# Pairing a helical minibinder with a VbhA antitoxin domain

A surface that mixes hydrocarbon with charge asks two things of a binder. Its nonpolar side chains need close-fitting cover, while its charged and polar groups need partners to replace the water they give up. The site considered here, on an antitoxin VbhA domain-containing protein from Bradyrhizobium, poses both problems. All structures and binding outcomes below come from computation, and none has been tested by experiment.

Target sequence: MIGQEGQRPSSAHHYAERNLDNRIEQAKRRVEQGRRIIARQRKRIVDGSAAADLLETFEQSQTIFEEDLARLLRERDGR

Starting binder, 83 residues: NEEEEEEEEEEELELELLELRELIEELEDIIEHLASTGSKSHLPVLFKLLPLFTKLKERYERKKEKLKEKEKEKREEEKEEEQ

The binder presents two helices. On the first, L23, L27, I30 and L34 lie along a nonpolar strip formed by target I37, L54, F58, I64 and F65, while E22, E26 and D29 pair with target arginines. On the second, V45, L49 and L52 rest against the target helix running from D53 to I64.

Each design is compared with the reference, the best binder so far, beginning with the starting sequence. Target residues are identified as such, and all others belong to the binder.

## L27I and R59F

Grafting L27I and R59F onto the reference is predicted to loosen its grip on the target greatly. L27, on the first helix, rests against target L54 and F58, while R59, on the second, only grazes target V46, D47 and A50. The variant has no reliable docked arrangement, so neither the shifted branch at 27 nor the new ring at 59 can be singled out.

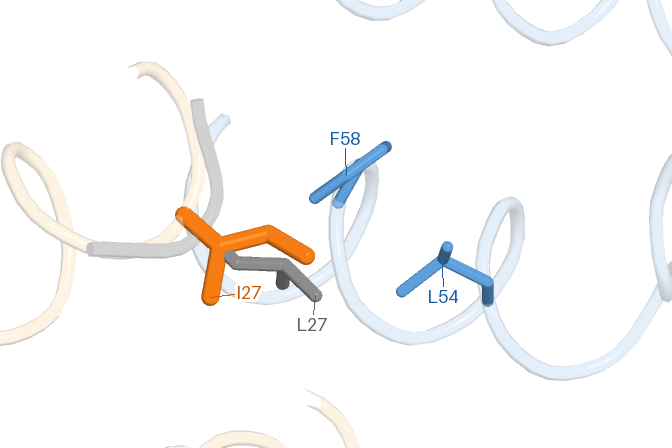
L27I beside target L54 and F58, with the old side chain gray, the new one orange and target residues blue. The close-ups each come from a single predicted structure, whose polar contacts are dashed; the description keeps to bonds found in a majority of the models.

## L23E and H33N

By prediction, L23E with H33N is a gain for binding. L23 lies against target R44, L54 and F58. Glutamate gives up the phenylalanine but keeps the other contacts and hydrogen bonds to target Q41, plausibly suiting a position where nonpolar and polar surfaces meet. Farther along the first helix, N33 retains histidine's contacts with target R30 and F65 and adds a hydrogen bond to target Q33.

Nearby, E19 gains a salt bridge to target R44, while E22 and D29 lose theirs to target R40 and R30, respectively. The credit cannot be divided, and both edits enter the reference.

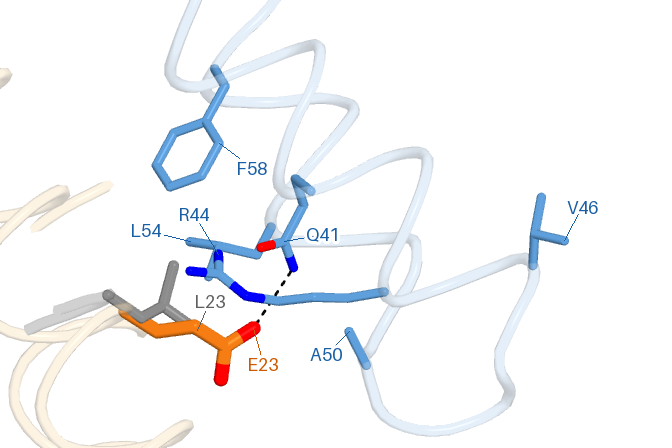
L23E with target Q41, R44, V46, A50, L54 and F58.

## E19K and L34Y

In silico, the affinity of the E19K, L34Y variant falls far below that of the reference. E19K puts a positive charge where an acid pairs with target R44. L34Y puts a large phenol ring where leucine fits against target S61, I64 and F65. Repulsion and crowding are both possible, but no credible complex emerges to distinguish them.

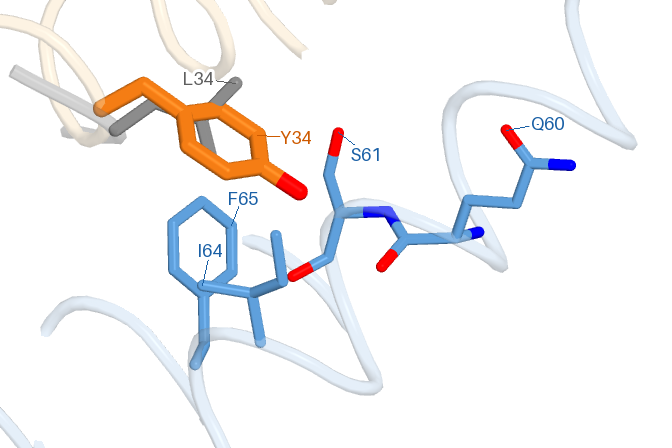
L34Y overlaid on the reference pose, with target Q60, S61, I64 and F65.

## I30P and N33E

With I30P and N33E, the binder is expected to bind much worse. I30 covers target I37 and F58, and N33 hydrogen bonds to target Q33. The variant's placement is too uncertain to assign new contacts. Proline lacks the backbone NH that a helix needs and may distort this central stretch, although a cost from the new charge at 33 cannot be excluded.

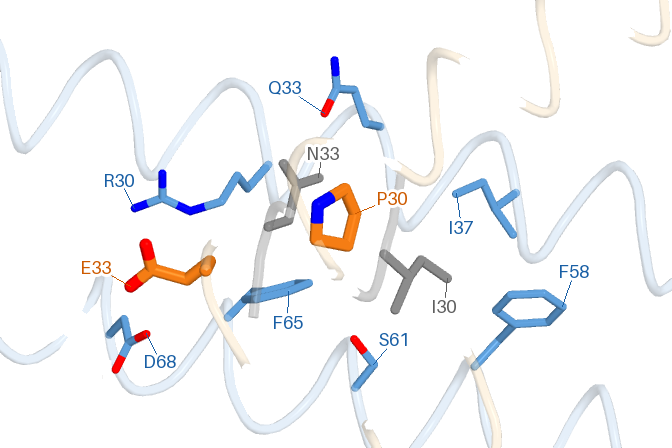
N33E and I30P with target R30, Q33, I37, F58, S61, F65 and D68.

## E22D and E26L

Relative to the reference, E22D with E26L seems to disfavor complex formation strongly in the model. On the first helix, E26 rests on target I37 and forms salt bridges with target R40 and R44. Leucine keeps only the nonpolar contact. The shorter acid at 22 meanwhile switches from target R44 to R40. Both edits thus withdraw negative charge from target R44, a likely reason for the loss.

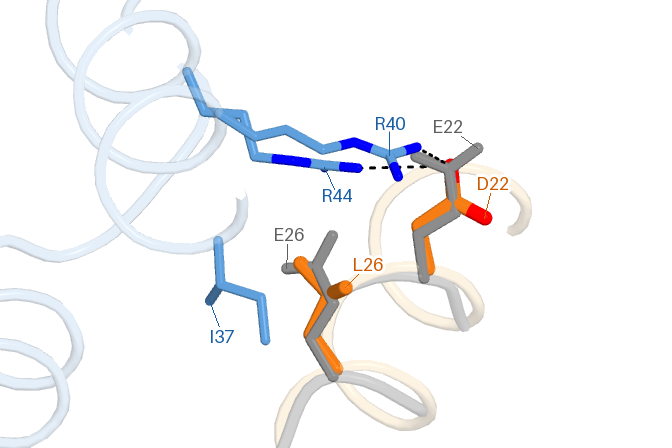
E26L and E22D with target I37, R40 and R44.

## E26V and K55M

Introducing E26V and K55M sharply weakens the predicted grip. Each edit removes a charged partner: E26 pairs with target R40 and R44, and K55, on the second helix, with target D53. Neither valine nor methionine can form a salt bridge. That may explain the result, though the variant settles into no dependable pose.

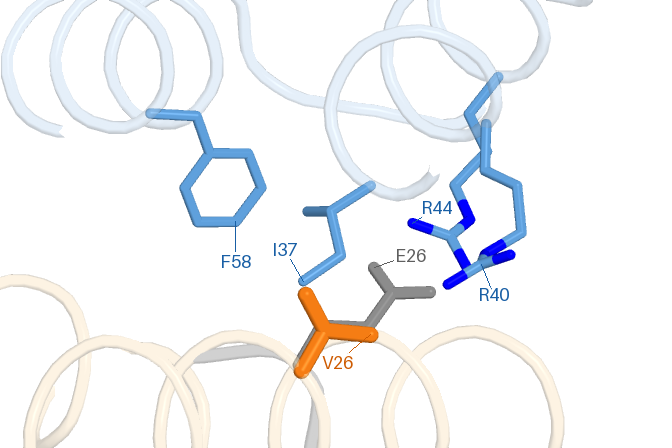
E26V overlaid on the reference pose, with target I37, R40, R44 and F58.

## E19W and E26A

E19W with E26A is a computed loss for binding. Tryptophan still lies against target R44 and alanine still touches target I37, but the salt bridges from both positions disappear. A broad ring beside arginine apparently cannot make up for them. This is another uncharged replacement at 26 that accompanies a decline.

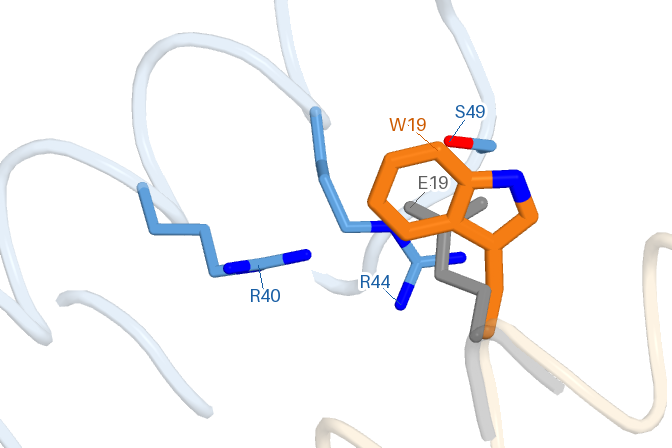
E19W with target R40, R44 and S49.

## E19T and L49M

The modelled affinity of the E19T, L49M variant is on par with the reference. Threonine gives up the salt bridge to target R44 and only brushes that residue and target S49. On the second helix, methionine takes over leucine's contact with target T57. The acid at 19 therefore looks dispensable, perhaps because E22 and E26 still serve the same arginine. Neither edit is kept.

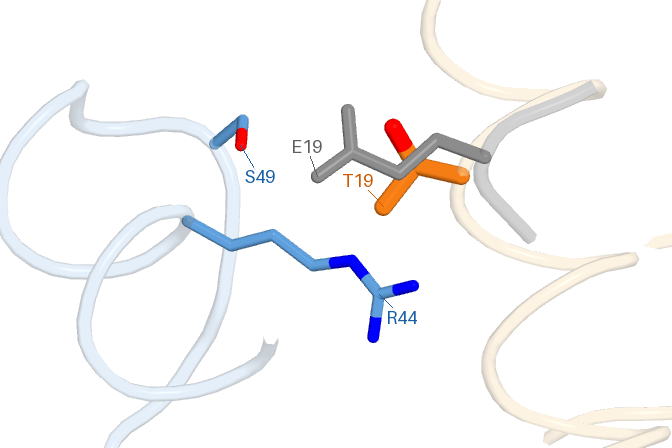
E19T with target R44 and S49.

## T37D and V45H

As for T37D and V45H, the binder ends up with far weaker predicted binding. T37, in the loop between the helices, touches target F65 and D68. Aspartate loses both and scarcely reaches target R30. V45 sits against target Q60, S61 and I64, of which histidine retains only I64.

The binder shifts, and its acids change arginine partners. Placing an acid near target D68 could be responsible, as could forcing a polar ring into a valine-sized space.

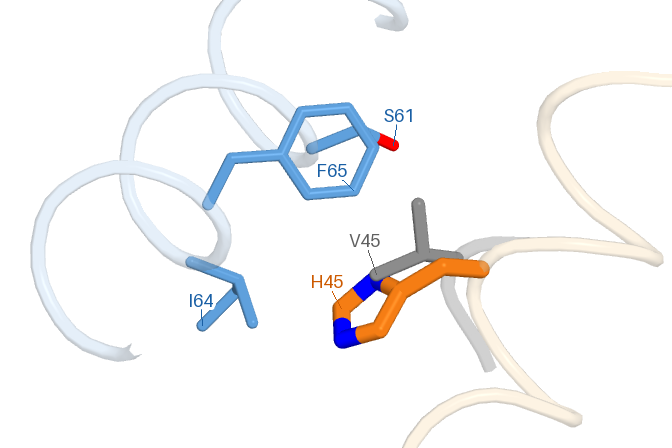
V45H with target S61, I64 and F65, the reference binder overlaid on the new pose.

## E22K and E26D

Compared with the reference, E22K with E26D is predicted to favor complex formation. Aspartate, although a methylene shorter, keeps the contact with target I37 and the salt bridges to target R40 and R44. K22 gives up its predecessor's salt bridge and hardly meets target R44. In the nonpolar strip, L27 regains target F58 and I30 regains target F65.

The shorter acid may let the first helix seat more closely, but the edits are not tested separately. Both are carried into the new reference.

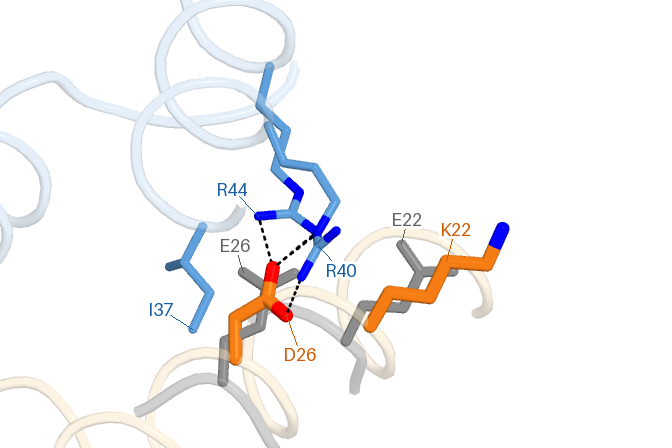
E26D and E22K with target I37, R40 and R44.

## L49P and L56F

Adding L49P and L56F to the reference loosens its computed grip. Proline still touches target T57, and phenylalanine reaches target L54 more fully than L56 does. However, V45 loses target S61 and T37 loses target F65. Since methionine at 49 is tolerated, a proline-induced distortion of the second helix is a reasonable suspect, though the larger ring at 56 may contribute.

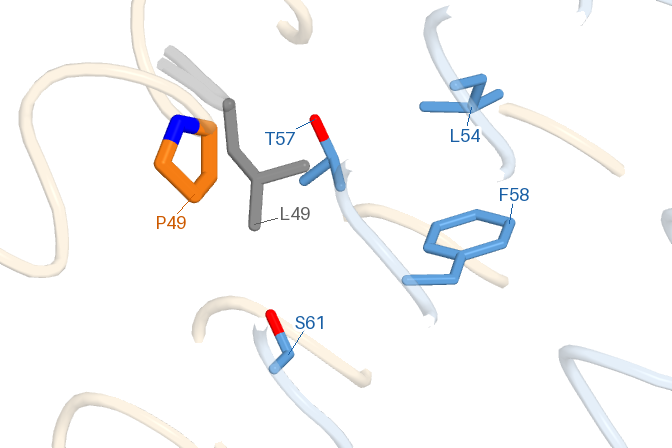
L49P with target L54, T57, F58 and S61.

## R59L and R62Q

On the computed evidence, R59L with R62Q makes little difference to binding. R59 only skims target S49, and R62, farther along the second helix, has no lasting partner. Neither replacement engages the target. These charges appear to lie outside the working interface, and the reference stands.

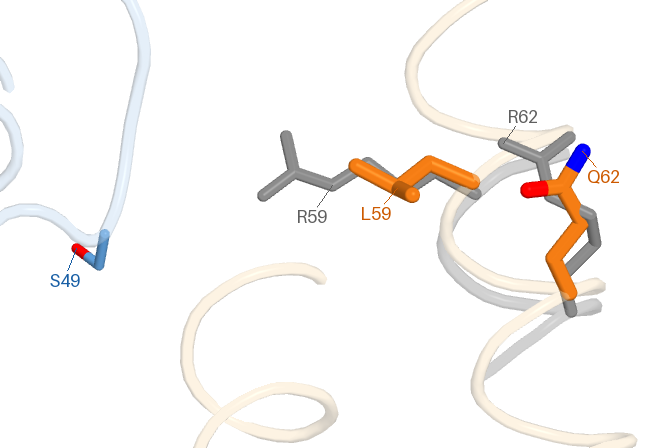
R59L and R62Q with target S49.

## E19I and I30F

In silico, affinity declines for the E19I, I30F variant. I19 trades the salt bridge with target R44 for contact with target S49. F30 keeps isoleucine's partners, target I37, F58 and F65, and extends to target G34, I38 and S61. Wider contact need not mean better fit, and the ring may be too bulky between these helices. The tolerance of threonine at 19 points toward F30, without clearing I19.

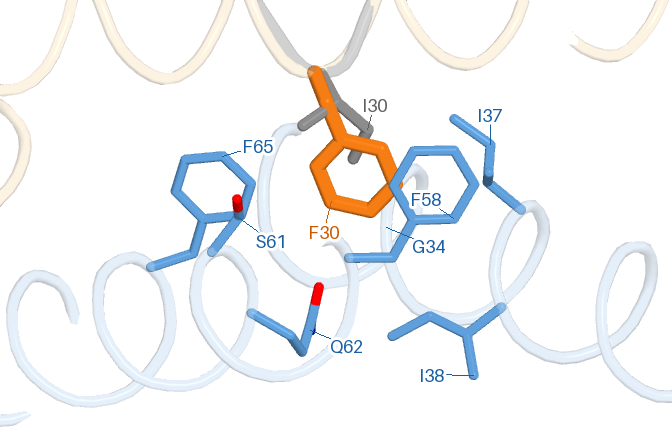
I30F with target G34, I37, I38, F58, S61, Q62 and F65.

## P44E and K66L

With P44E and K66L, the binder is expected to bind about as well as before. Both positions are on the second helix, and neither holds a steady target contact before or after. Elsewhere, S36 and H42 gain hydrogen bonds to target R30 and D68, while some packing on target I64 and F65 is lost. These indirect changes may offset one another, and the edits are set aside.

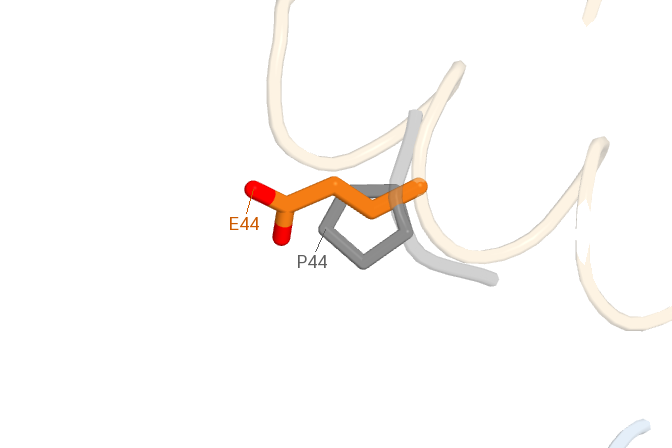
P44E, with no target residue close enough to be drawn.

## E19I and K48L

Relative to the reference, E19I with K48L appears strongly unfavorable to the modelled complex. I19 touches target R44 without a salt bridge. On the second helix, leucine replaces the hydrogen bond from K48 to target Q60 with packing against target T57 and Q60. The binder moves, and L27, L34 and T37 each lose packing. The lysine may help hold the helices in register, but isoleucine at 19 has now accompanied two declines and may share the blame.

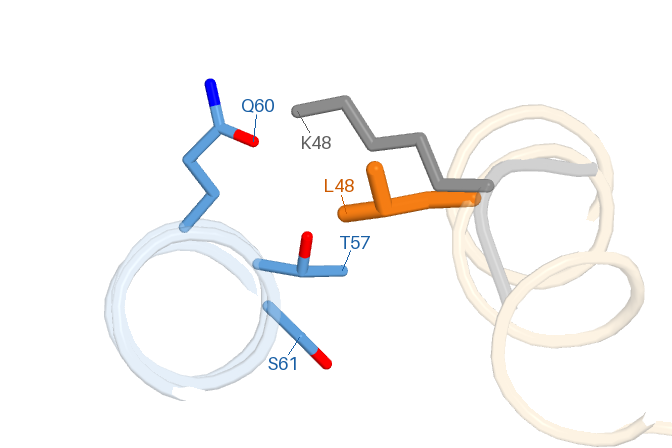
K48L with target T57, Q60 and S61, the reference binder overlaid on the new pose.

## L27I and S36E

Grafting L27I and S36E onto the reference leaves its predicted grip essentially unchanged. Isoleucine covers target L54 and F58 as leucine does. At the end of the first helix, E36 turns a glancing contact with target R30 into a salt bridge, with no evident net benefit. The earlier loss with L27I may therefore stem from R59F, although the background differs. The reference is retained.

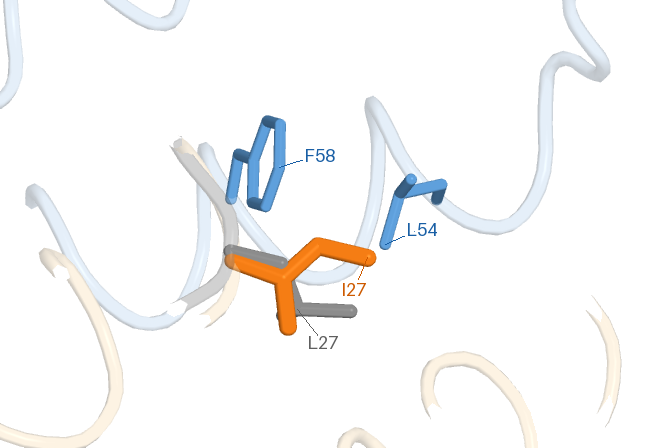
L27I with target L54 and F58.

## E19K and L52K

By prediction, E19K with L52K is neutral for binding. K19 loses steady contact with the target. On the second helix, K52 keeps leucine's contact with target L54 and adds a salt bridge to target D53, as lysine's hydrocarbon stem and charged tip allow. A gain here could mask a loss at 19, but the tolerance of E19K turns suspicion toward L34Y in their earlier pairing. Neither edit is adopted.

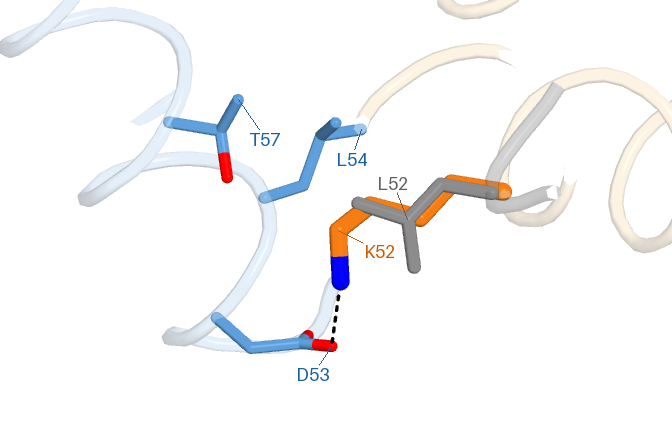
L52K with target D53, L54 and T57.

## E23A and I30V

The computed affinity of the E23A, I30V variant drops below that of the reference. Both edits shorten side chains on the first helix. A23 still touches target R44 but loses target L54 and the hydrogen bond to target Q41. V30 keeps target I37 and F58 but falls short of target F65. Either the missing polar link or the looser packing could account for the decline.

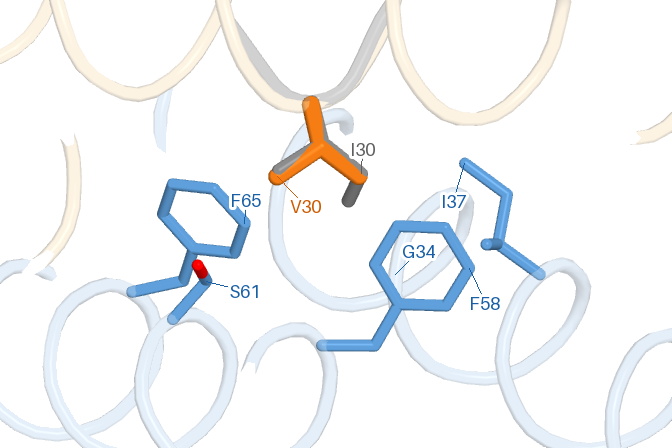
I30V with target G34, I37, F58, S61 and F65.

## D29T and L34Y

As for D29T and L34Y, predicted binding ends up much worse. Threonine loses the hydrogen bond from D29 to target Q33. Tyrosine keeps target F65 and hydrogen bonds to target D68, but leaves target S61 and I64. The binder shifts, separating E23 from target Q41 and breaking the bridge from D26 to target R44. Both designs containing L34Y fare poorly, which suggests that the ring does not fit leucine's space.

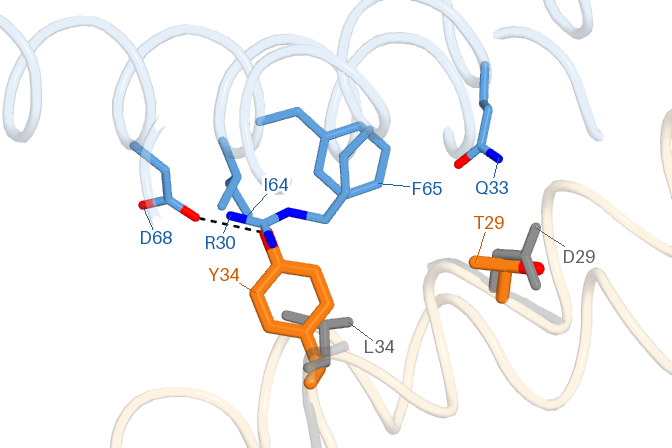
L34Y and D29T with target R30, Q33, I64, F65 and D68, the reference binder overlaid on the new pose.

## What the target asks of a binder

The best design overall carries E22K, L23E, E26D and H33N. It is predicted to bind far better than the starting binder, with a confidently modelled interface.

Final sequence: NEEEEEEEEEEELELELLELRKEIEDLEDIIENLASTGSKSHLPVLFKLLPLFTKLKERYERKKEKLKEKEKEKREEEKEEEQ

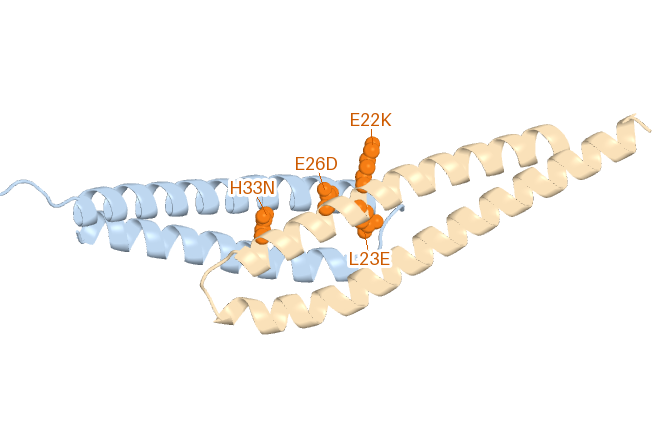
The final complex, with the target pale blue, the binder pale orange and side chains that differ from the start as orange spheres.

The predictions favor medium-sized aliphatic side chains along the nonpolar strip: leucine or isoleucine at 27 for target L54 and F58, isoleucine at 30 for target I37, F58 and F65, and leucine at 34 for target S61, I64 and F65. T37 and V45 extend this cover, while positions 49 and 52 also accept methionine and lysine, respectively.

Along the polar border, they favor an acid at 26 facing target R40 and R44, with aspartate in the best design. E23 supplies a hydrogen bond to target Q41, D29 and N33 to target Q33, and K48 to target Q60. The acids at 19 and 22 appear replaceable, and an added salt bridge at the margin does not guarantee a gain.

Because every edit comes paired with another, the cautions are inferences. The predictions argue against an uncharged residue at 26, prolines at 30 or 49, aromatic rings at 30 or 34, and shortening 23 and 30 together. They also disfavor combining an acid at 37 with histidine at 45. The preferred binder fills the nonpolar strip without crowding it and keeps polar partners along its edge.